User: The target is a thiamine-binding protein domain-containing protein from Bacillota, and the design is a 71-residue minibinder.

Target: MTKINASIAVQVLPMTADKEDIIRIVDHVIAYIEASGVTYQVGAFESTLEGDYDKLMTVLKALPLVAAEITDIPVMLYTKINMVPNGEVLTIAQKTDKYL

Starting design: GRRERDRELIITFVWLASPAGVRLKGFEIYRRRGDRWELLVRRRSRVDESAEAVFEELQQAARAELARLLQ

This is the structural model for those sequences.
Amino acid sequence: MTKINASIAVQVLPMTADKEDIIRIVDHVIAYIEASGVTYQVGAFESTLEGDYDKLMTVLKALPLVAAEITDIPVMLYTKINMVPNGEVLTIAQKTDKYL
Amino acid sequence: GRRERDRELIITFVWLASPAGVRLKGFEIYRRRGDRWELLVRRRSRVDESAEAVFEELQQAARAELARLLQ
């Protein structure tokens, strides 16, 4: 049973003006997030992940290395984490469903 | 109640991945205190610090704050 005690916002920001490279690099990182099996949602500006804090931190630790696999372009990964020990955060659905 | 609201953390940080390697540019940890957020930790990284070491320090700091919240 997976407790949703954490929510992460991550913006993958390749340091280039080349829009095709931006899309390629961001999509590669998102593919890793998808393959990890965590609950996530891709936004226009950043991706949101949610679930168990320890699992999410393991995924997050990998992301800069995943980006580096396919590019020599510097990539910034801006990260914010909301964590409630022994409790639950607002889920993606709770935050967004009324706007869909 | 109100003590339950005091059990919430926010952690912020930035990775930089480049051919020179991965850097973590520092981190901040905040806790919820009533209707406000209190800064608990602000850590800046030196240019030559290992990203892995700084990330481990972030995780250790977060675990210490979580432990205080659960007491």
């Amino acid at each position: 049973m997976t407790k949703i005690n954490a929510s992460i916002a991550v913006q993958v920001l390749p340091m280039t003006a080349d829009k095709e490279d931006i899309i390629r690099i961001v999509d590669h990182v998102i593919a890793y997030i998808e393959a990890s099996g965590v609950t996530y949602q891709v936004g226009a500006f950043e991706s949101t992940l949610e679930g168990d804090y320890d699992k999410l931190m393991t995924v997050l630790k990998a992301l800069p290395l995943v980006a580096a696999e396919i590019t020599d372009i510097p990539v910034m990964l801006y990260t914010k984490i909301n964590m409630v020990p022994n409790g639950e955060v607002l889920t993606i659905a709770q935050k967004t469903d009324k706007y869909l | 109640g109100r003590r339950e609201r005091d059990r919430e953390l926010i952690i912020t940080f930035v990775w930089l991945a480049s051919p020179a390697g991965v850097r973590l540019k520092g981190f901040e940890i905040y806790r919820r205190r009533g209707d406000r957020w209190e800064l608990l930790v602000r850590r800046r990284s030196r240019v030559d610090e290992s990203a892995e070491a700084v990330f481990e320090e972030l995780q250790q700091a977060a675990r210490a704050e979580l432990a205080r919240l659960l007491q």

How does the design sit?

Advisor: Its first strand pairs with the target strand from V75 to M83 through backbone hydrogen bonds. Binder I11, F13 and W15 reach target helix residues Y53, L60 and P64, while the binder's second helix lies against target M57, K61, M83 and P85. All structures and binding outcomes here are computed predictions, not measurements. Each step is compared with the reference, the best design so far.

User: Is I10V a gain or a loss for binding?

Advisor: Seemingly neither; the prediction is a wash. Isoleucine and valine both only graze target I81 and N82 from the first strand.

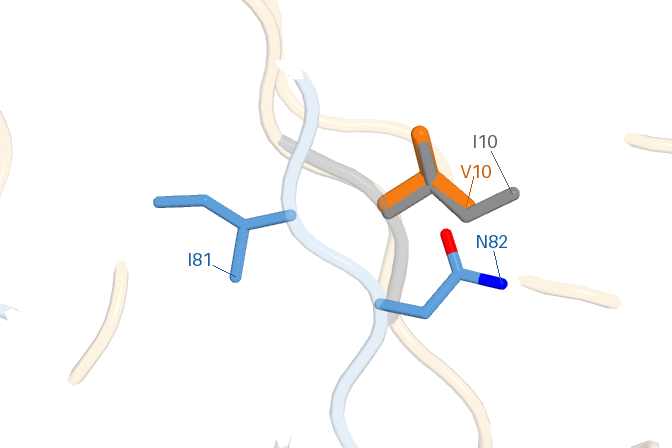
I10V beside target I81 and N82, with the old side chain gray, the new one orange and target residues blue. Dashes in these pictures mark polar contacts in a single prediction; the text goes by what most predictions agree on, which may be fewer bonds.

User: How does F13Y stack up against the reference?

Advisor: Behind it in predicted binding. This strand position still pairs with target T79 but loses target L60. The added hydroxyl may suit that nonpolar spot poorly.

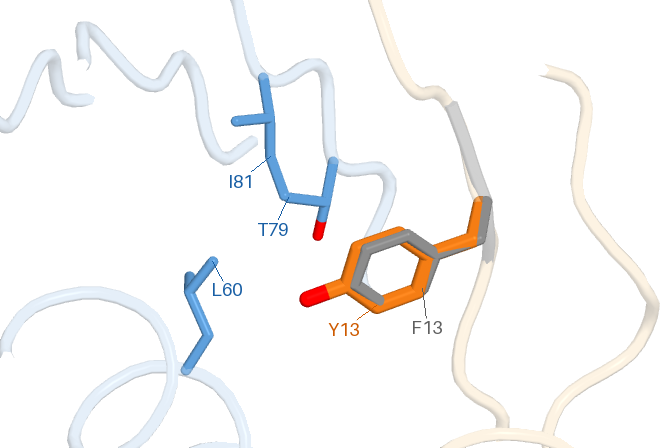
F13Y with target L60, T79 and I81.

User: Would the binder bind better or worse after R7K?

Advisor: Neither, it is expected to be similar. This first-helix residue stays positive and only brushes target M83, V84 and P85.

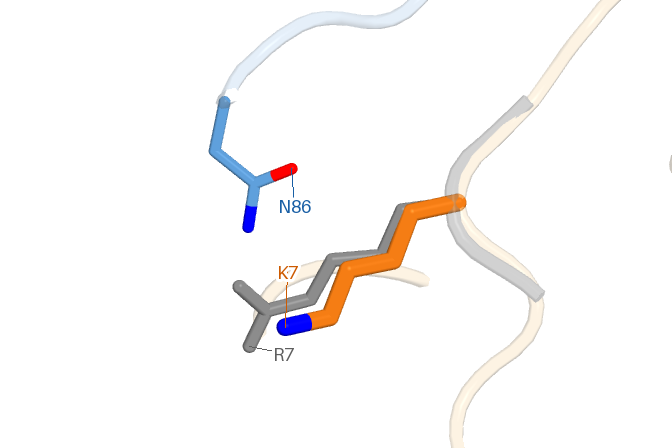
R7K near target N86.

User: Does L70F improve affinity?

Advisor: No, predicted affinity is steady. At the end of the second helix, either side chain rests on target P85 and N86.

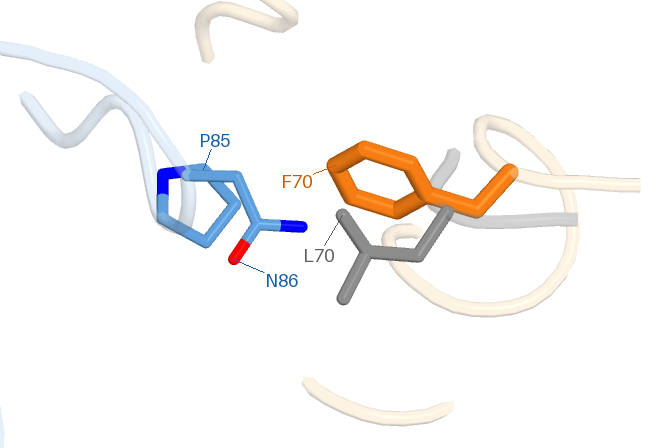
L70F with target P85 and N86.

User: A colleague asks whether R63H weakens binding. Does it?

Advisor: No, modelled binding is comparable. The second-helix arginine has no lasting target contact, and histidine only skims target Y53 and D54.

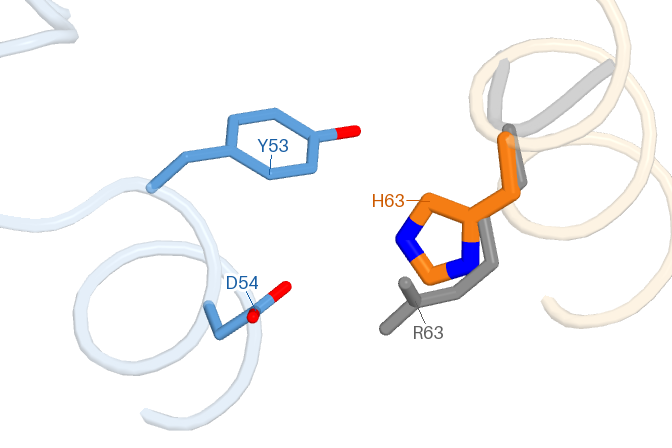
R63H near target Y53 and D54.

User: Is I10M with I11T a gain or a loss?

Advisor: A wash, as predicted. Methionine settles against target N82, while threonine keeps the strand pairing but gives up packing on target Y53 and I81. The effects may offset each other.

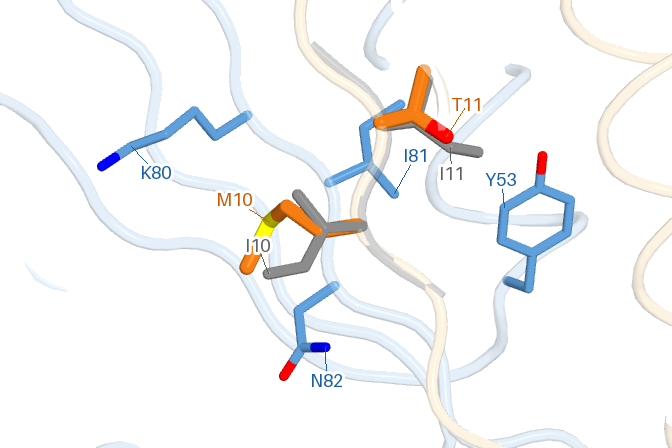
I10M and I11T with target Y53, K80, I81 and N82.

User: How does E56D compare with the reference?

Advisor: Roughly level in computed binding. This second-helix position stays acidic and peripheral, going from no stable contact to a glancing one with target K61.

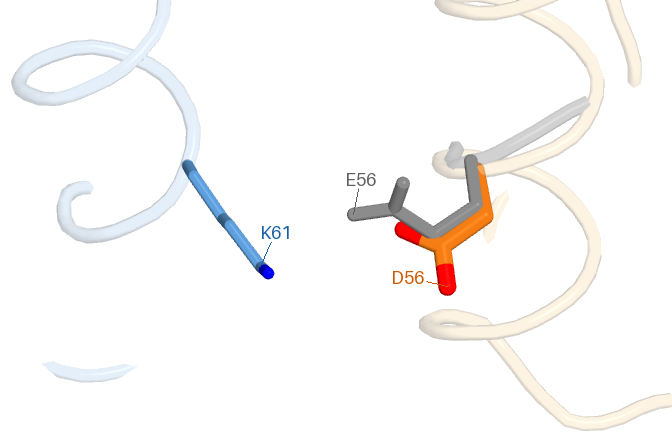
E56D near target K61.

User: Is binding better or worse after L9D and I10E?

Advisor: Worse, by the predictions. Binder E10 forms a salt bridge with target K80, but position 9 loses a backbone hydrogen bond to target N82. Replacing two hydrophobic strand residues with charges may cost more than the bridge returns.

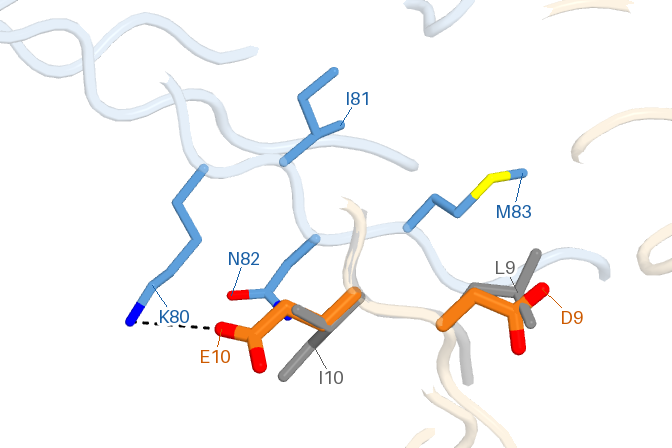
L9D and I10E with target K80, I81, N82 and M83.

User: Does I10F improve affinity?

Advisor: Yes, predicted affinity improves greatly, and this becomes the reference. Where isoleucine hardly reaches the target, phenylalanine lies against target K80 and I81, plausibly using its broad ring to cover the lysine's hydrocarbon stem. Binder T12 also gains a hydrogen bond to the target T79 backbone, although two contacts with target N82 disappear.

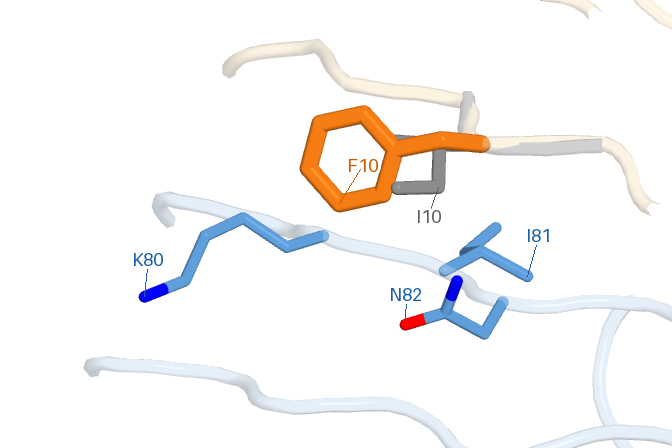
I10F with target K80, I81 and N82.

User: My colleague wonders whether L9W with W15F binds more poorly than the reference. Does it?

Advisor: No, predicted binding is comparable. Both strand positions keep their pairing, with binder W9 adding contact with target M83 and P85, and F15 trading a hydrogen bond to target L60 for packing. Binder L66 and L70 lose contacts around target M83 and P85, perhaps cancelling any benefit.

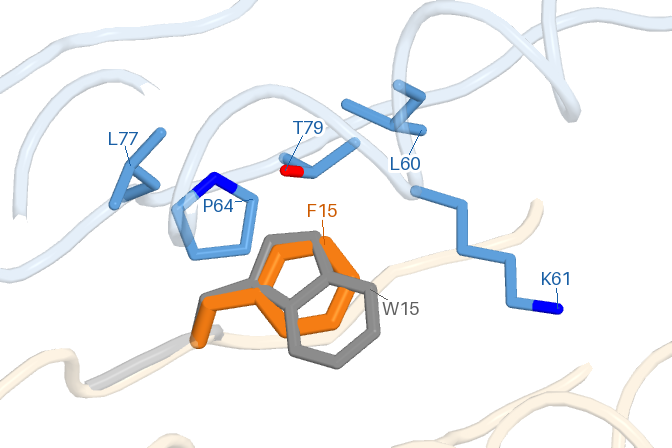
W15F with target L60, K61, P64, L77 and T79.

User: Is L66A a gain or a loss?

Advisor: A predicted gain, so it joins I10F in the reference. This second-helix residue keeps target P85 but no longer reaches target M83. The contacts do not explain the improvement, though a smaller side chain might let the helix settle more comfortably.

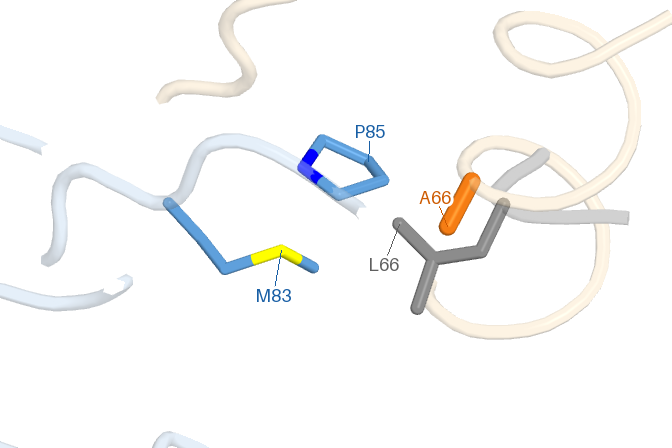
L66A with target M83 and P85.

User: How does L9I stack up?

Advisor: Roughly level in modelled binding. Isoleucine keeps the strand hydrophobic and paired with target M83. It picks up target P85 as binder L69 lets go of it, and new contacts from binder E4 and R7 bring no clear advantage.

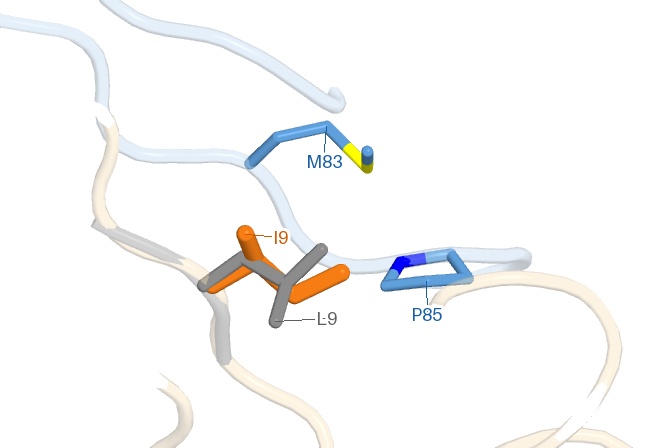
L9I with target M83 and P85.

User: Would binding be better or worse after F13P and A62V?

Advisor: Better, the prediction says, and both enter the reference. Proline trades target L60 for I81 and remains hydrogen bonded to target T79, presumably through its carbonyl, since it has no backbone NH. On the second helix, valine presses against target Y53, which alanine scarcely reaches, and binder Q59 gains a hydrogen bond to that tyrosine. Neither edit can be credited alone.

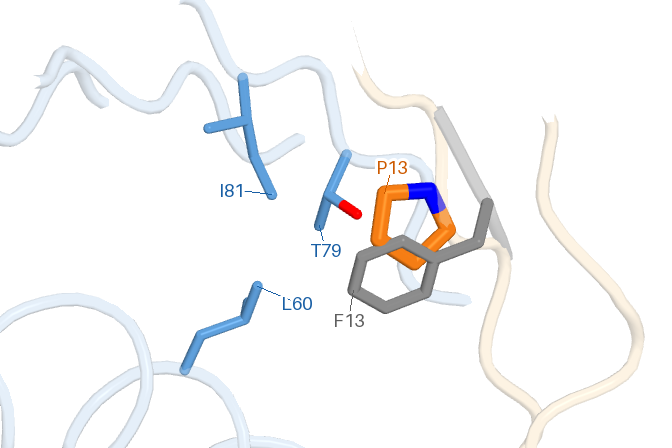
F13P with target L60, T79 and I81.

User: Do L9N and T12S improve affinity?

Advisor: No, computed affinity drops. Position 9 still pairs with target M83 and position 12 still grazes target T79, while binder L70 loses target P85. The contacts explain little, but reduced hydrophobicity at position 9 may contribute.

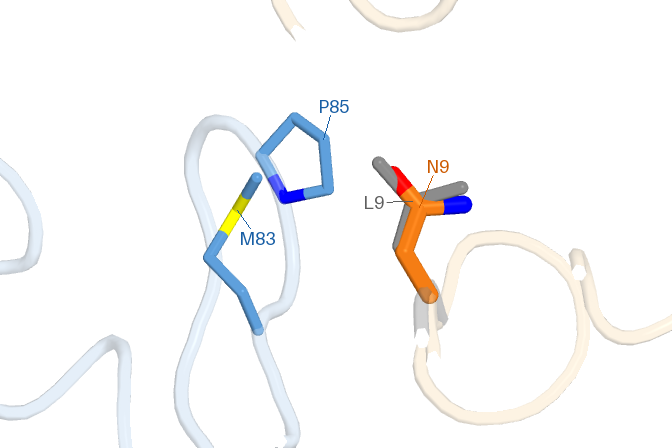
L9N with target M83 and P85.

User: My colleague asks about L9K with A17T. Does it weaken binding?

Advisor: Yes, it is predicted to bind far more poorly. Lysine loses the backbone pairing with target M83, and neighboring binder R7 and E8 lose contacts too. Threonine keeps target P64 and adds a hydrogen bond to target V75. That suggests the strand frays around position 9, though the edits are not separated.

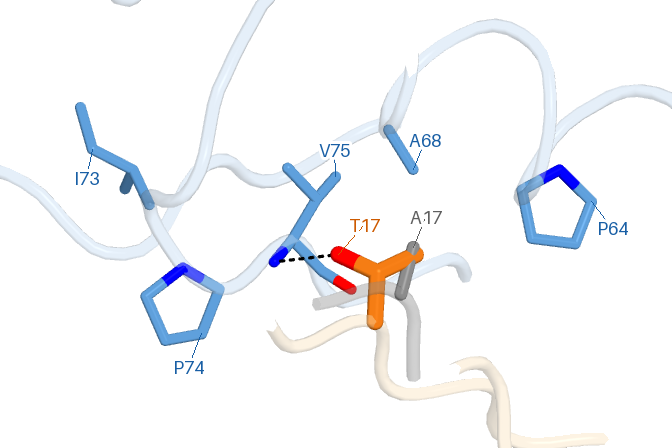
A17T with target P64, A68, I73, P74 and V75.

User: Is I11F with V14I a gain or a loss?

Advisor: Seemingly neither, as modelled. Binder F11 extends beyond target I81 to Y53 and M57, but binder V62 loses target Y53, so the two may compete for that surface. Position 14 rests on target Y78 either way.

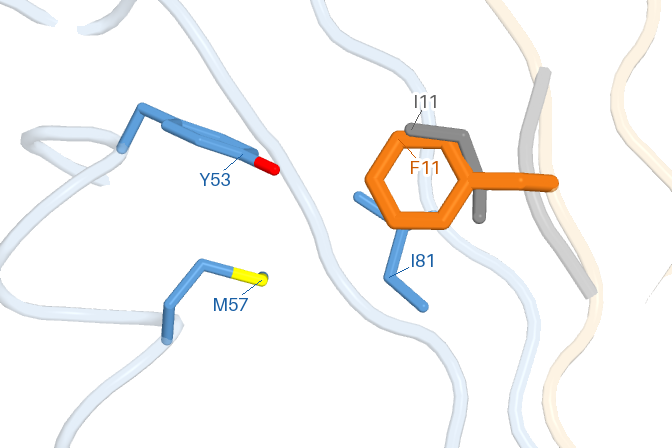
I11F with target Y53, M57 and I81.

User: How does V22F fare against the reference?

Advisor: Behind it in predicted binding. Both residues meet target P64 and L65 from the second strand, so the ring adds bulk without new partners. Crowding is possible, but the contacts give no clear cause.

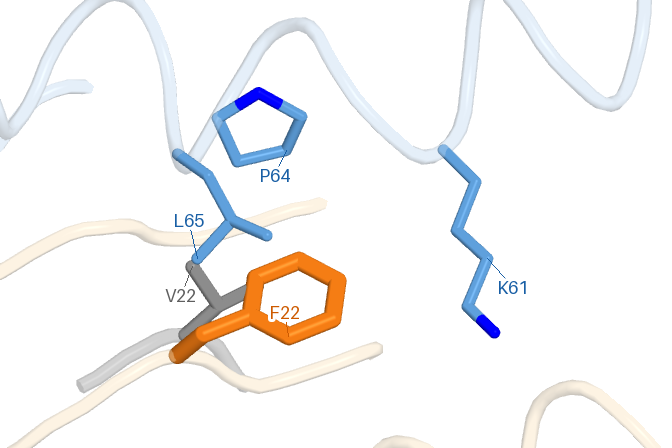
V22F with target K61, P64 and L65.

User: Is binding better or worse with A17F and A66M?

Advisor: Worse, according to the prediction. Binder F17 leaves target P64 for A68, T71, D72 and V75, and binder M66 regains target M83. Since alanine outranks leucine at position 66, restoring bulk there may hurt, though F17 could share the blame.

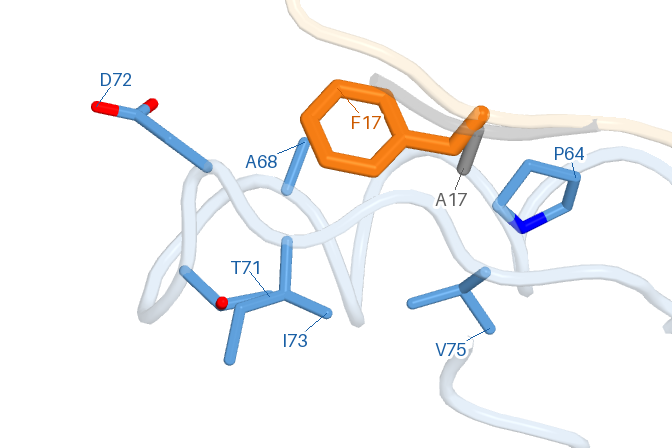
A17F with target P64, A68, T71, D72, I73 and V75.

User: Do F10L and P13T improve affinity?

Advisor: No, expected affinity is steady. Leucine loses the ring's contact with target K80, while threonine exchanges proline's packing for another hydrogen bond to target T79. Threonine suits strands and may compensate, or the ring may matter less in this setting.

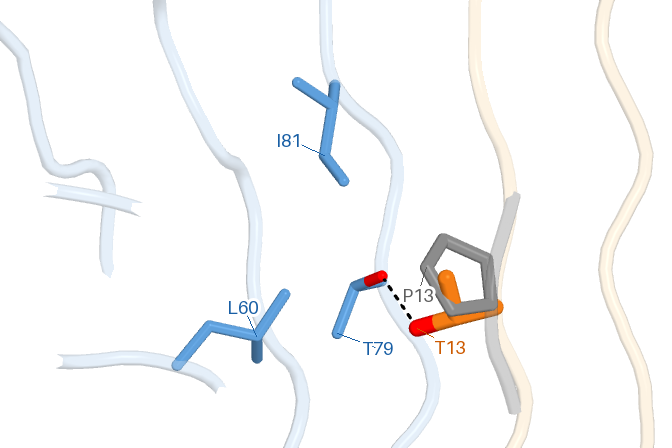
P13T with target L60, T79 and I81.

User: Which design ranks best overall?

Advisor: The one carrying I10F, F13P, A62V and L66A. Its predicted binding is far better than the starting design's, and its interface is modelled with confidence.

Final design: GRRERDRELFITPVWLASPAGVRLKGFEIYRRRGDRWELLVRRRSRVDESAEAVFEELQQAVRAEAARLLQ

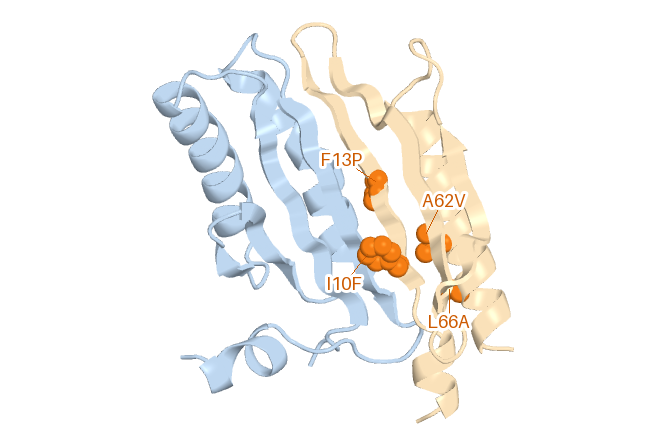
The final complex, with the target pale blue, the binder pale orange and side chains that differ from the start as orange spheres.

User: What does this target want from a binder?

Advisor: The predictions favor a strand paired along target V75 to M83 through binder positions 9, 11, 13, 15 and 17. They favor a hydrophobic residue at 9 and phenylalanine at 10 against target K80, the clearest single gain, although leucine at 10 holds level alongside threonine at 13. An aromatic at 15 and alanine at 17 cover target P64, while position 11 appears more tolerant. Proline at 13 together with valine at 62 serves target T79, I81 and Y53, and a small residue is preferred at 66, beside target P85.

They disfavor tyrosine at binder position 13 and phenylalanine at 22. Polar or charged residues at 9 and larger ones at 17 also look best avoided, though that evidence comes only from paired edits.